The target is a DUF4845 domain-containing protein from Chromatiaceae.

Target sequence: MLALAAFFVTLLVRMGPSYMTYFQVRSLMDRVIEKPELRGAGTRQVLAAVSRQLYIDGVRTVDKSDFQIKREGNEVFLVLDYQAQEHLGFNVDVLMHFEHRVPFPPRP

Starting binder sequence: SEEEKKKYFKEFLEIFLPPQVKFLLFISGDYNEEKAEKILKKALDKADELLENGESEYTIEVEEPIRLTILFKN

Here is the predicted structure of the unmutated complex.
Amino acid sequence: MLALAAFFVTLLVRMGPSYMTYFQVRSLMDRVIEKPELRGAGTRQVLAAVSRQLYIDGVRTVDKSDFQIKREGNEVFLVLDYQAQEHLGFNVDVLMHFEHRVPFPPRP
Amino acid sequence: SEEEKKKYFKEFLEIFLPPQVKFLLFISGDYNEEKAEKILKKALDKADELLENGESEYTIEVEEPIRLTILFKN
């Protein structure tokens, strides 16, 4: 009982902040793509806006280098792709791959 | 021994994966008991295949938003 409880507490402490950061950044992405001044903006302008929003929100573990602007056909996406690795104990690590993509409206 | 390591890893996954799958589905808003069980079954079946092949690294894909890779060292 105690060993199992300690294991779950360790999971919460090691993985919880990474999950929280992911959802914080996911919400940030939704806010950035809604900005009207970024419609039709180039990659540099969009990533700068992302970087500013990360700073405003206090996010320090993810930065603009984890984001890409990808074109797939006639659609443009803001793509988040990063990973976090935590040691869980014994001989077990976990590598968390976080991916999220949102469509970015093209300039009318 | 290698056989004991494989048994321990499988038992670890059976304890570790259910809370992770259910939690991820719950916070993504897609929680469904049948969906959670389907994903969990796929992951455990995949782990059995990897153990039979003697692999020490397992990538277990949970449907969005997160993919987990579990590294089980010697």
């Amino acid at each position: 009982m105690l060993a199992l409880a300690a294991f779950f507490v360790t999971l919460l402490v090691r993985m919880g902040p990474s999950y929280m950061t992911y959802f914080q950044v996911r919400s940030l992405m939704d806010r950035v793509i809604e900005k009207p001044e970024l419609r039709g903006a180039g990659t540099r302008q969009v990533l700068a806006a992302v970087s500013r929003q990360l700073y405003i929100d206090g996010v320090r573990t993810v930065d603009k280098s984890d984001f890409q602007i990808k074109r797939e056909g006639n659609e443009v996406f803001l793509v988040l792709d990063y990973q976090a690795q935590e040691h869980l104990g014994f001989n077990v690590d976990v590598l968390m791959h976080f991916e999220h993509r949102v469509p970015f409206p093209p300039r009318p | 021994s290698e056989e004991e390591k494989k048994k321990y890893f499988k038992e670890f996954l059976e304890i570790f994966l259910p809370p992770q799958v259910k939690f991820l589905l719950f916070i993504s808003g897609d929680y469904n008991e049948e969906k959670a069980e389907k994903i969990l079954k796929k992951a455990l079946d995949k782990a059995d295949e990897l153990l039979e092949n003697g692999e020490s690294e397992y990538t277990i894909e949970v449907e969005e938003p997160i993919r987990l890779t579990i590294l089980f060292k010697n």

All structures and binding changes described here are a computational model's predictions, not experimental observations.

The first variant makes the edits F12H, I66V, L68M and N74D in the binder, and predicted binding is reduced. The model cannot place either this variant or the starting design on the target with confidence, so no contacts explain the difference. The start remains the running best.

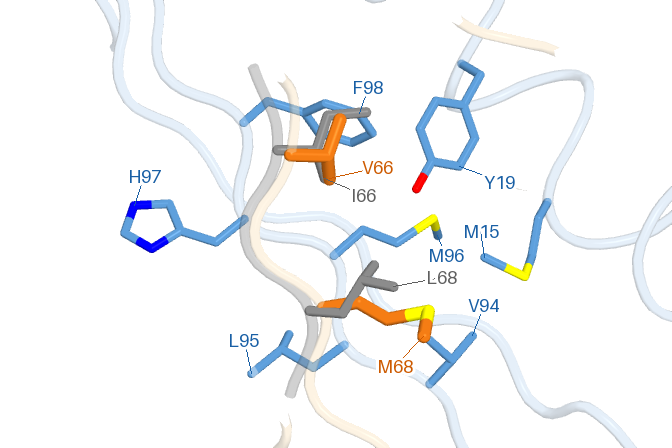
I66V and L68M near target M15, Y19 and V94 to F98, with old side chains in gray, new ones in orange and target residues in blue. Only one of the repeated predictions is pictured each time, with dashes for its possible hydrogen bonds; the text goes by what most predictions agree on, which may be fewer bonds.

With L24I, P65G and L71I, the modelled interaction gets weaker. Two edits shift the branch point of an aliphatic side chain and the third frees a loop from proline's rigidity, but the binder's placement stays uncertain. None is kept.

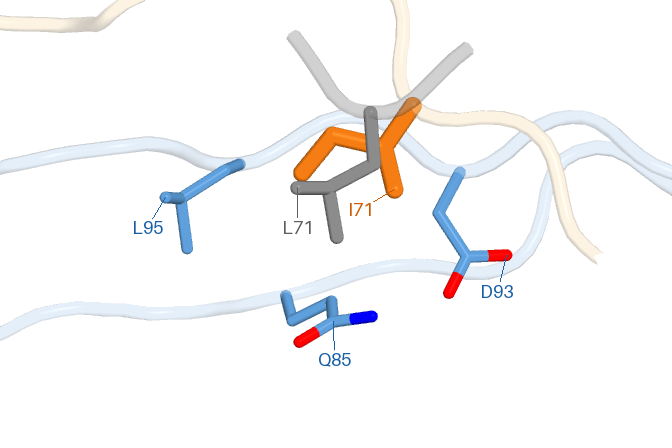
L71I beside target Q85, D93 and L95.

Y8F, I70V and K73F together are predicted to diminish binding. They remove a hydroxyl from the first helix, shorten a side chain on the second strand and replace a loop charge with a ring. Again there is no dependable complex to interpret, and the start stands.

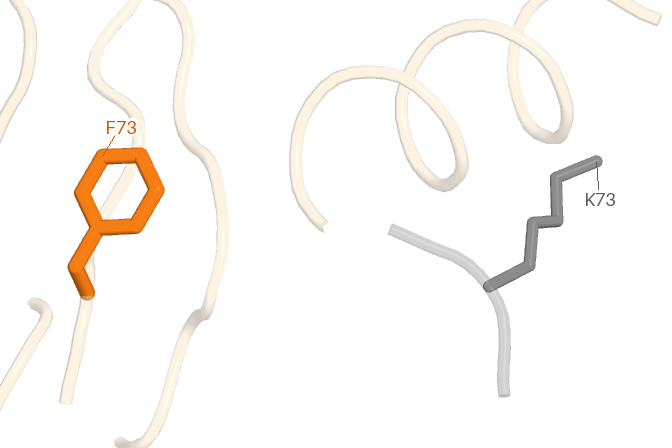
K73F, with the old binder laid onto the new pose and no target residue close enough to be drawn.

A variant carrying R67H, L68I and L71G is less likely to bind, by the model. All three edits lie in the second strand, which glycine may destabilize, but without a reliable pose the cause is unknown. The edits are dropped.

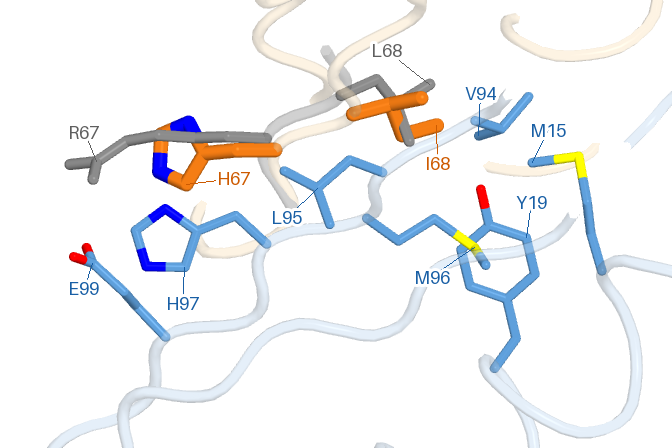
L68I and R67H near target M15, Y19, V94 to H97 and E99.

Next come Y8F, I15G and P65G, and predicted binding is greatly improved. This variant becomes the running best and has a well-defined place on the target. In the binder's first helix, F8 rests against target F90, while G15 only grazes target F8. Binder G65 forms a backbone hydrogen bond with target E99, at one end of a pairing between the binder's second strand and a target strand.

Glycine at 15 may make room for the helices to approach, and at 65 it supplies the backbone NH that proline lacks. Y8F and P65G have each appeared before, in other company, without a gain. That draws attention to I15G, but the effect could depend on the combination.

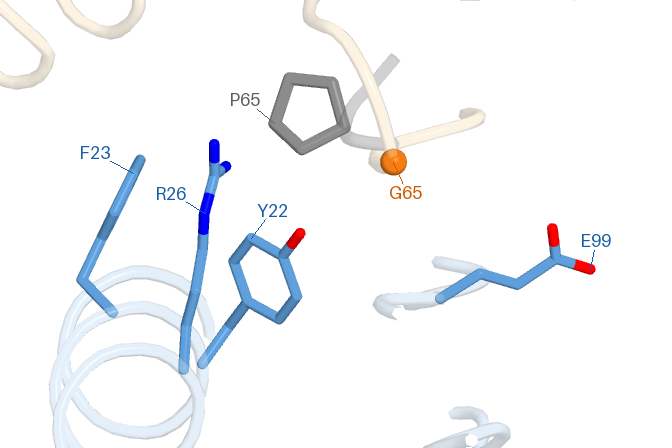
P65G with target Y22, F23, R26 and E99.

When F16L, Q20D and I27V are added, the modelled interaction gets much weaker and the pose becomes uncertain. In the running best, binder F16 nestles among target F8, L11, M15 and L88. Binder Q20 lies against target M15 and hydrogen-bonds to target Y19, and binder I27 meets target F23. Shortening all three side chains probably leaves this greasy surface poorly covered, while aspartate brings a charge that is costly to bury. The variant is set aside.

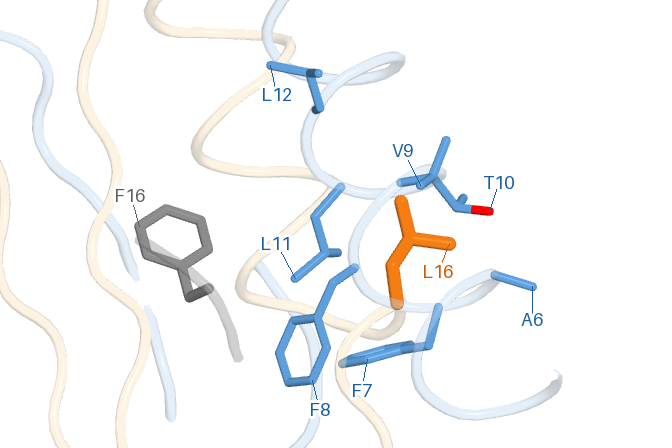
F16L near target A6 to L12, with the variant laid onto the earlier design's pose.

R67K, L71I and K73W leave predicted binding essentially unchanged, and the running best stays. Binder K67 loses arginine's side-chain contacts with target H97 and its salt bridge to target E99, and I71 no longer leans on target D93. Binder W73 trades a salt bridge with D93 for a hydrogen bond and adds contact with target N91. All three positions retain their backbone hydrogen bonds, which suggests that the strand pairing matters more here than these particular side chains.

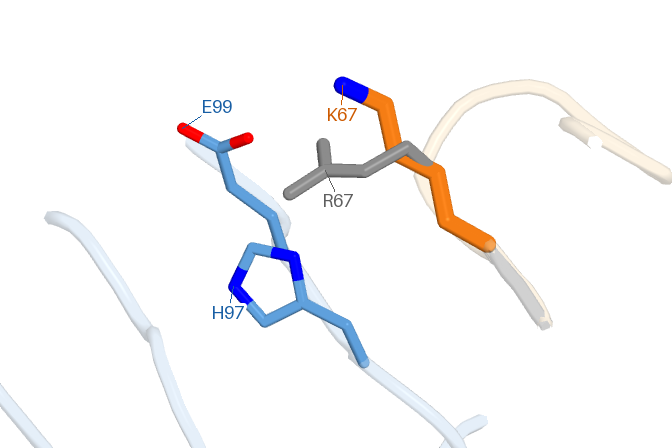
R67K beside target H97 and E99.

The edits F8H, L68I, I70L and L71R are predicted to diminish binding and are not carried forward. Binder H8 gives up phenylalanine's contact with target F90, and I68 still reaches target M15 but no longer V94 or M96. Binder F12 also loses target L88 and V92, and binder K73 loses a hydrogen bond to target N91. In return, binder L70 settles against target V94, and R71 forms a salt bridge with target D93. These gains apparently cannot offset the lost contacts, most of them hydrophobic.

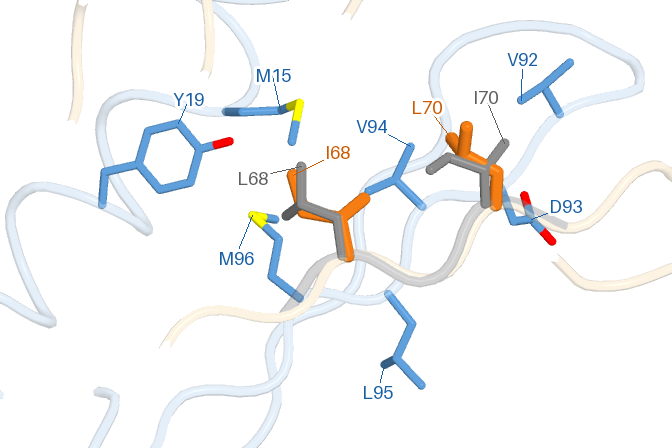
L68I and I70L near target M15, Y19 and V92 to M96.

With G65P, F72V and K73F, the binder is far less likely to bind, by the model, and cannot be positioned reliably. The edits strike both ends of the paired strand. Proline may disrupt the backbone bond to target E99, valine offers less surface than the ring that covered target V92, and phenylalanine cannot pair with the charge of target D93. Since W73 was tolerated earlier, the lost salt bridge alone is an unlikely explanation. The running best is retained.

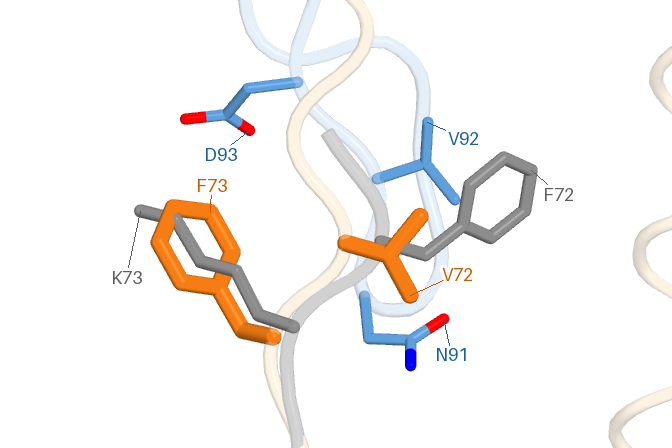
K73F and F72V beside target N91, V92 and D93.

Predicted binding is sharply reduced by F12H, E64N, L68I and K73Y, so these too are discarded. No trustworthy pose remains. Binder F12 had been surrounded by target F7, F8, L88 and V92, a nonpolar setting that probably suits histidine poorly. Binder L68 had bridged target M15, V94 and M96, and isoleucine reached fewer of these when last tried. Binder E64 had only brushed target Y22 and R26, while K73 had bonded to target N91 and D93.

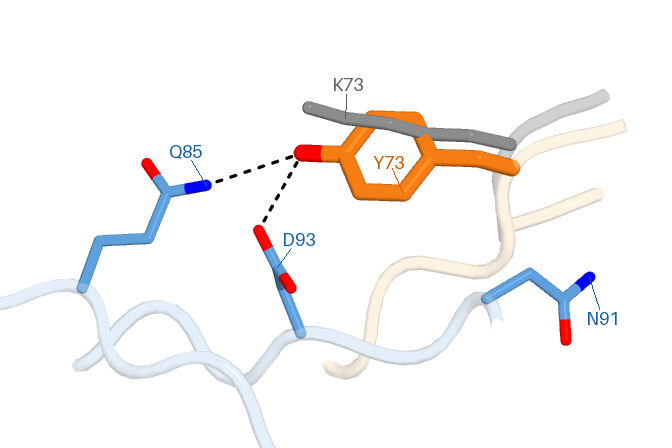
K73Y with target Q85, N91 and D93.

The combination of L24I, S28A and L71I is predicted to boost binding and becomes the running best. Binder A28 sits against target F23, which serine scarcely reached, while I24 keeps target Y19 and lets go of F23. Binder I71 preserves the backbone bond to target D93 but loses its side-chain contact. Elsewhere, binder Q20 gains target L12 and I27 gains target Y19, though binder L68 loses target M15. Alanine favors a helix and suits an aromatic neighbor better than serine does, so the helix may seat more snugly, but no edit is tested alone.

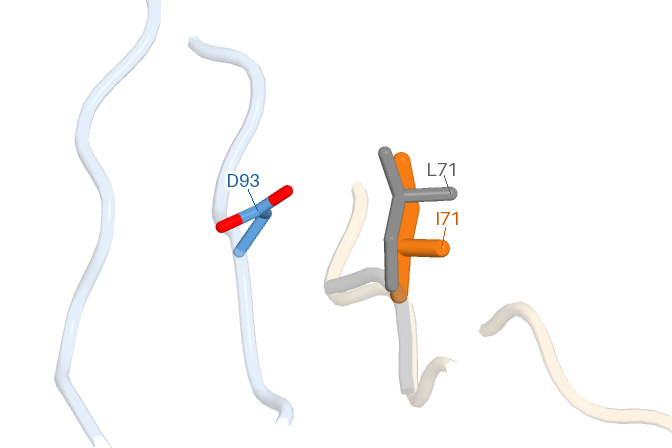
L71I beside target D93.

On this new background, F16V, I24L, I27W and I71Y make the modelled interaction much weaker, leaving the binder's position unresolved. Valine is probably too small to fill the space binder F16 occupied among target F8, L11, M15 and L88. Tryptophan may have the opposite problem, crowding target Y19 and F23 where isoleucine fitted. The shares of I24L and I71Y are unclear, and none of the four is kept.

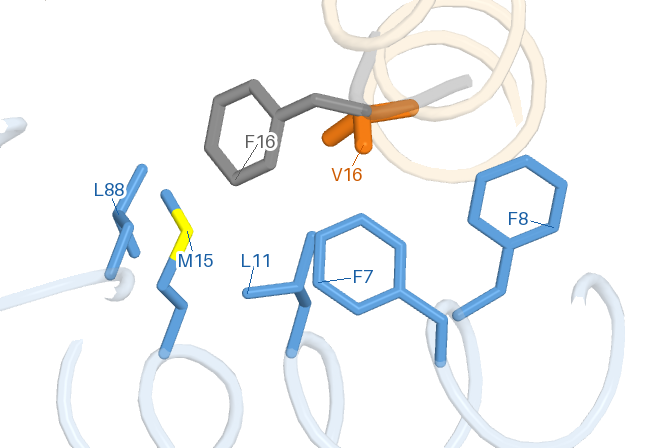
F16V among target F7, F8, L11, M15 and L88.

F12Y, I66M and R67L are predicted to diminish binding greatly, and the running best holds. Of the target residues around binder F12, tyrosine keeps F7 and V92 but loses F8, L88 and F90, perhaps because its hydroxyl fits badly in a nonpolar pocket. Binder M66 adds target Y19 to its neighbors Y22, F23 and F98, while L67 keeps only the backbone bond to target H97. Other contacts shift too: binder F16 moves from target F8 to F7, Q20 loses target L12, and L68 loses target M96.

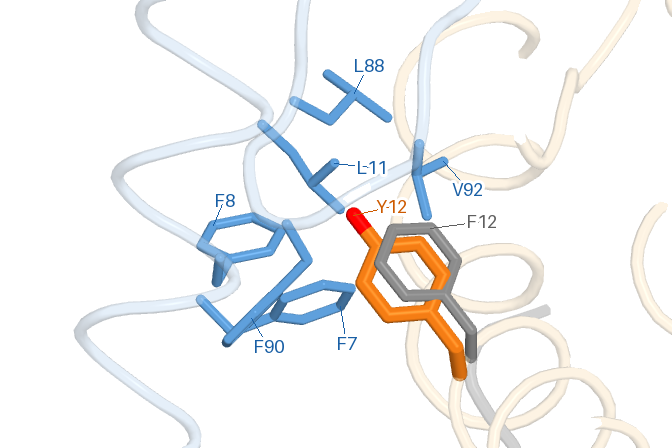
F12Y among target F7, F8, L11, L88, F90 and V92.

With I27L, N32S, K42E and E63V, predicted binding is improved, and this variant takes over as the running best. Binder L27 keeps target Y19 and F23 and also reaches target M20, extending the hydrophobic contact between the helices. The other three positions make no lasting contact with the target before or after. Leucine thus offers the most direct explanation, although the others could act through the binder's fold or charge.

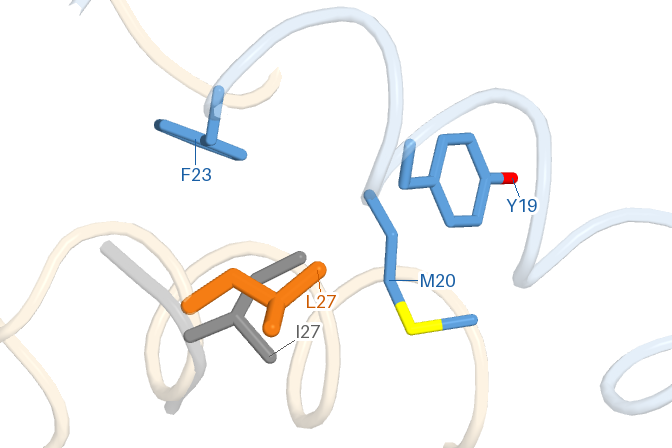
I27L against target Y19, M20 and F23.

F8Y, L27K and R67M yield a binder that is far less likely to bind, by the model, with no dependable pose. Tyrosine restores a hydroxyl where binder F8 met target F90, and lysine brings a charge to the patch formed by target Y19, M20 and F23. Either could disfavor burial. Methionine also cannot reproduce arginine's side-chain hydrogen bond to target H97. The edits are dropped.

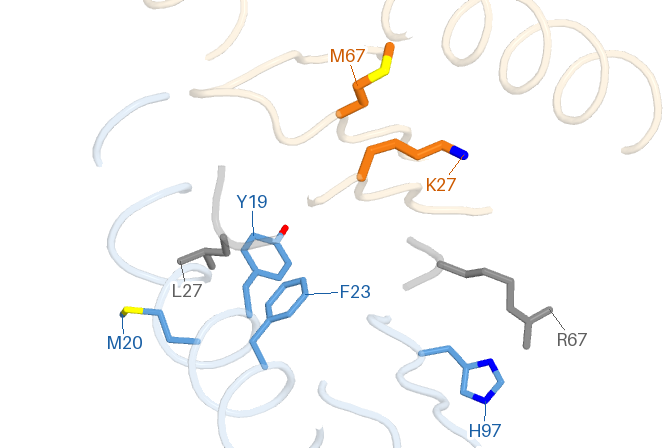
R67M and L27K near target Y19, M20, F23 and H97, with the variant laid onto the earlier design's pose.

The modelled interaction gets much weaker with F12N, Q20Y and L68W, which are likewise left behind. The model no longer settles on a placement. Asparagine is small and polar, an unlikely substitute for binder F12 in its hydrophobic pocket. The two new rings may be too bulky, one where binder Q20 fitted against target L12, M15 and Y19, the other where binder L68 met target M96.

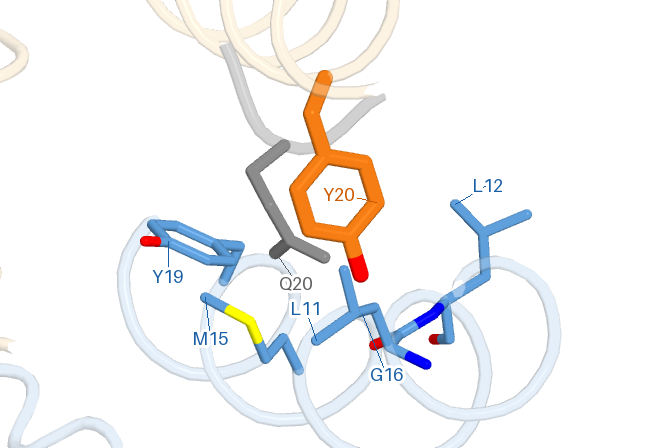
Q20Y near target L11, L12, M15, G16 and Y19.

For G15K, F16L and E64L, predicted binding is greatly reduced, and the running best is unchanged. Binder K15 finds no stable partner. Binder L16 touches target F7 and L11 but loses phenylalanine's contacts with target F8, M15 and L88, while L64 stays at the fringe of target Y22 and R26. Binder F12 loses target F8, and binder Q20 and F23 both lose target L12. New contacts from binder I24, I66 and I70 apparently do not compensate for a first helix that seems to have shifted.

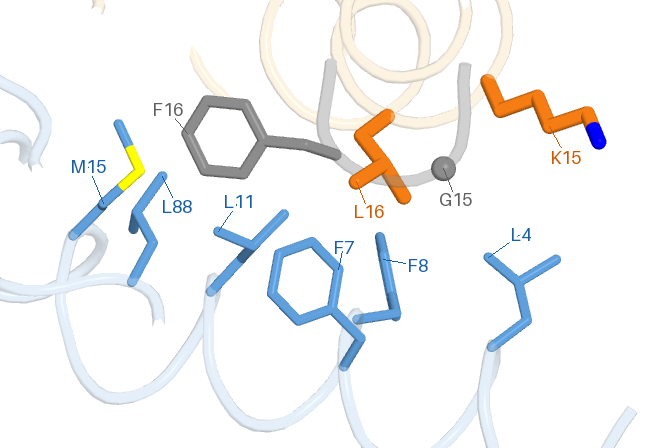
F16L and G15K near target L4, F7, F8, L11, M15 and L88.

The best design overall carries Y8F, I15G, L24I, I27L, S28A, N32S, K42E, E63V, P65G and L71I. It has a confidently modelled interface and is predicted to bind far better than the start.

Final binder sequence: SEEEKKKFFKEFLEGFLPPQVKFILFLAGDYSEEKAEKILKEALDKADELLENGESEYTIEVVEGIRLTIIFKN

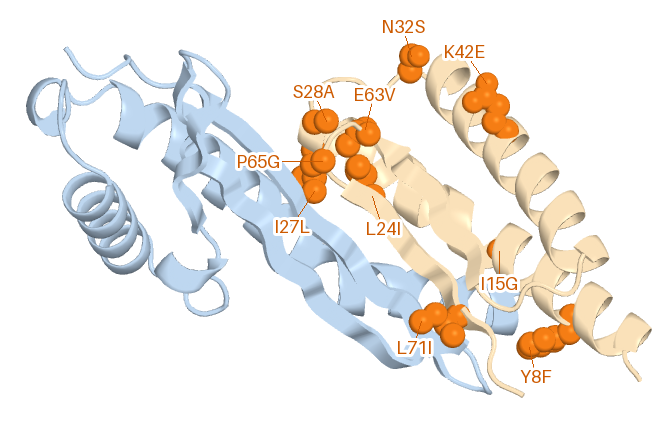
The whole final complex, with the target pale blue, the binder pale orange and side chains that differ from the start as orange spheres.

Against this target, the predictions favor a hydrophobic helix beside a paired strand. On the helix, they favor phenylalanine at binder positions 8, 12 and 16, covering target F7, F8, L11, M15, L88, F90 and V92, with glycine at 15. Further along, binder Q20 hydrogen-bonds to target Y19, while binder P19, F23, I24, L27 and A28 cover the target helix from L12 to F23 with nonpolar side chains.

On the strand, they favor backbone hydrogen bonds from binder positions 65, 67, 69, 71 and 73 to target E99, H97, L95, D93 and N91, respectively. Side chains at 67, 71 and 73 tolerate some change, and salt bridges there appear secondary. Between them, hydrophobic binder I66, L68 and F72 meet target residues including F98, M96 and V92.

Since the edits came in groups, the cautions are inferences. The predictions argue against polar groups at binder positions 8 and 12, a large side chain at 15, a smaller one at 16, charge or great bulk at 20 and 27, replacing leucine at 68, and proline at 65.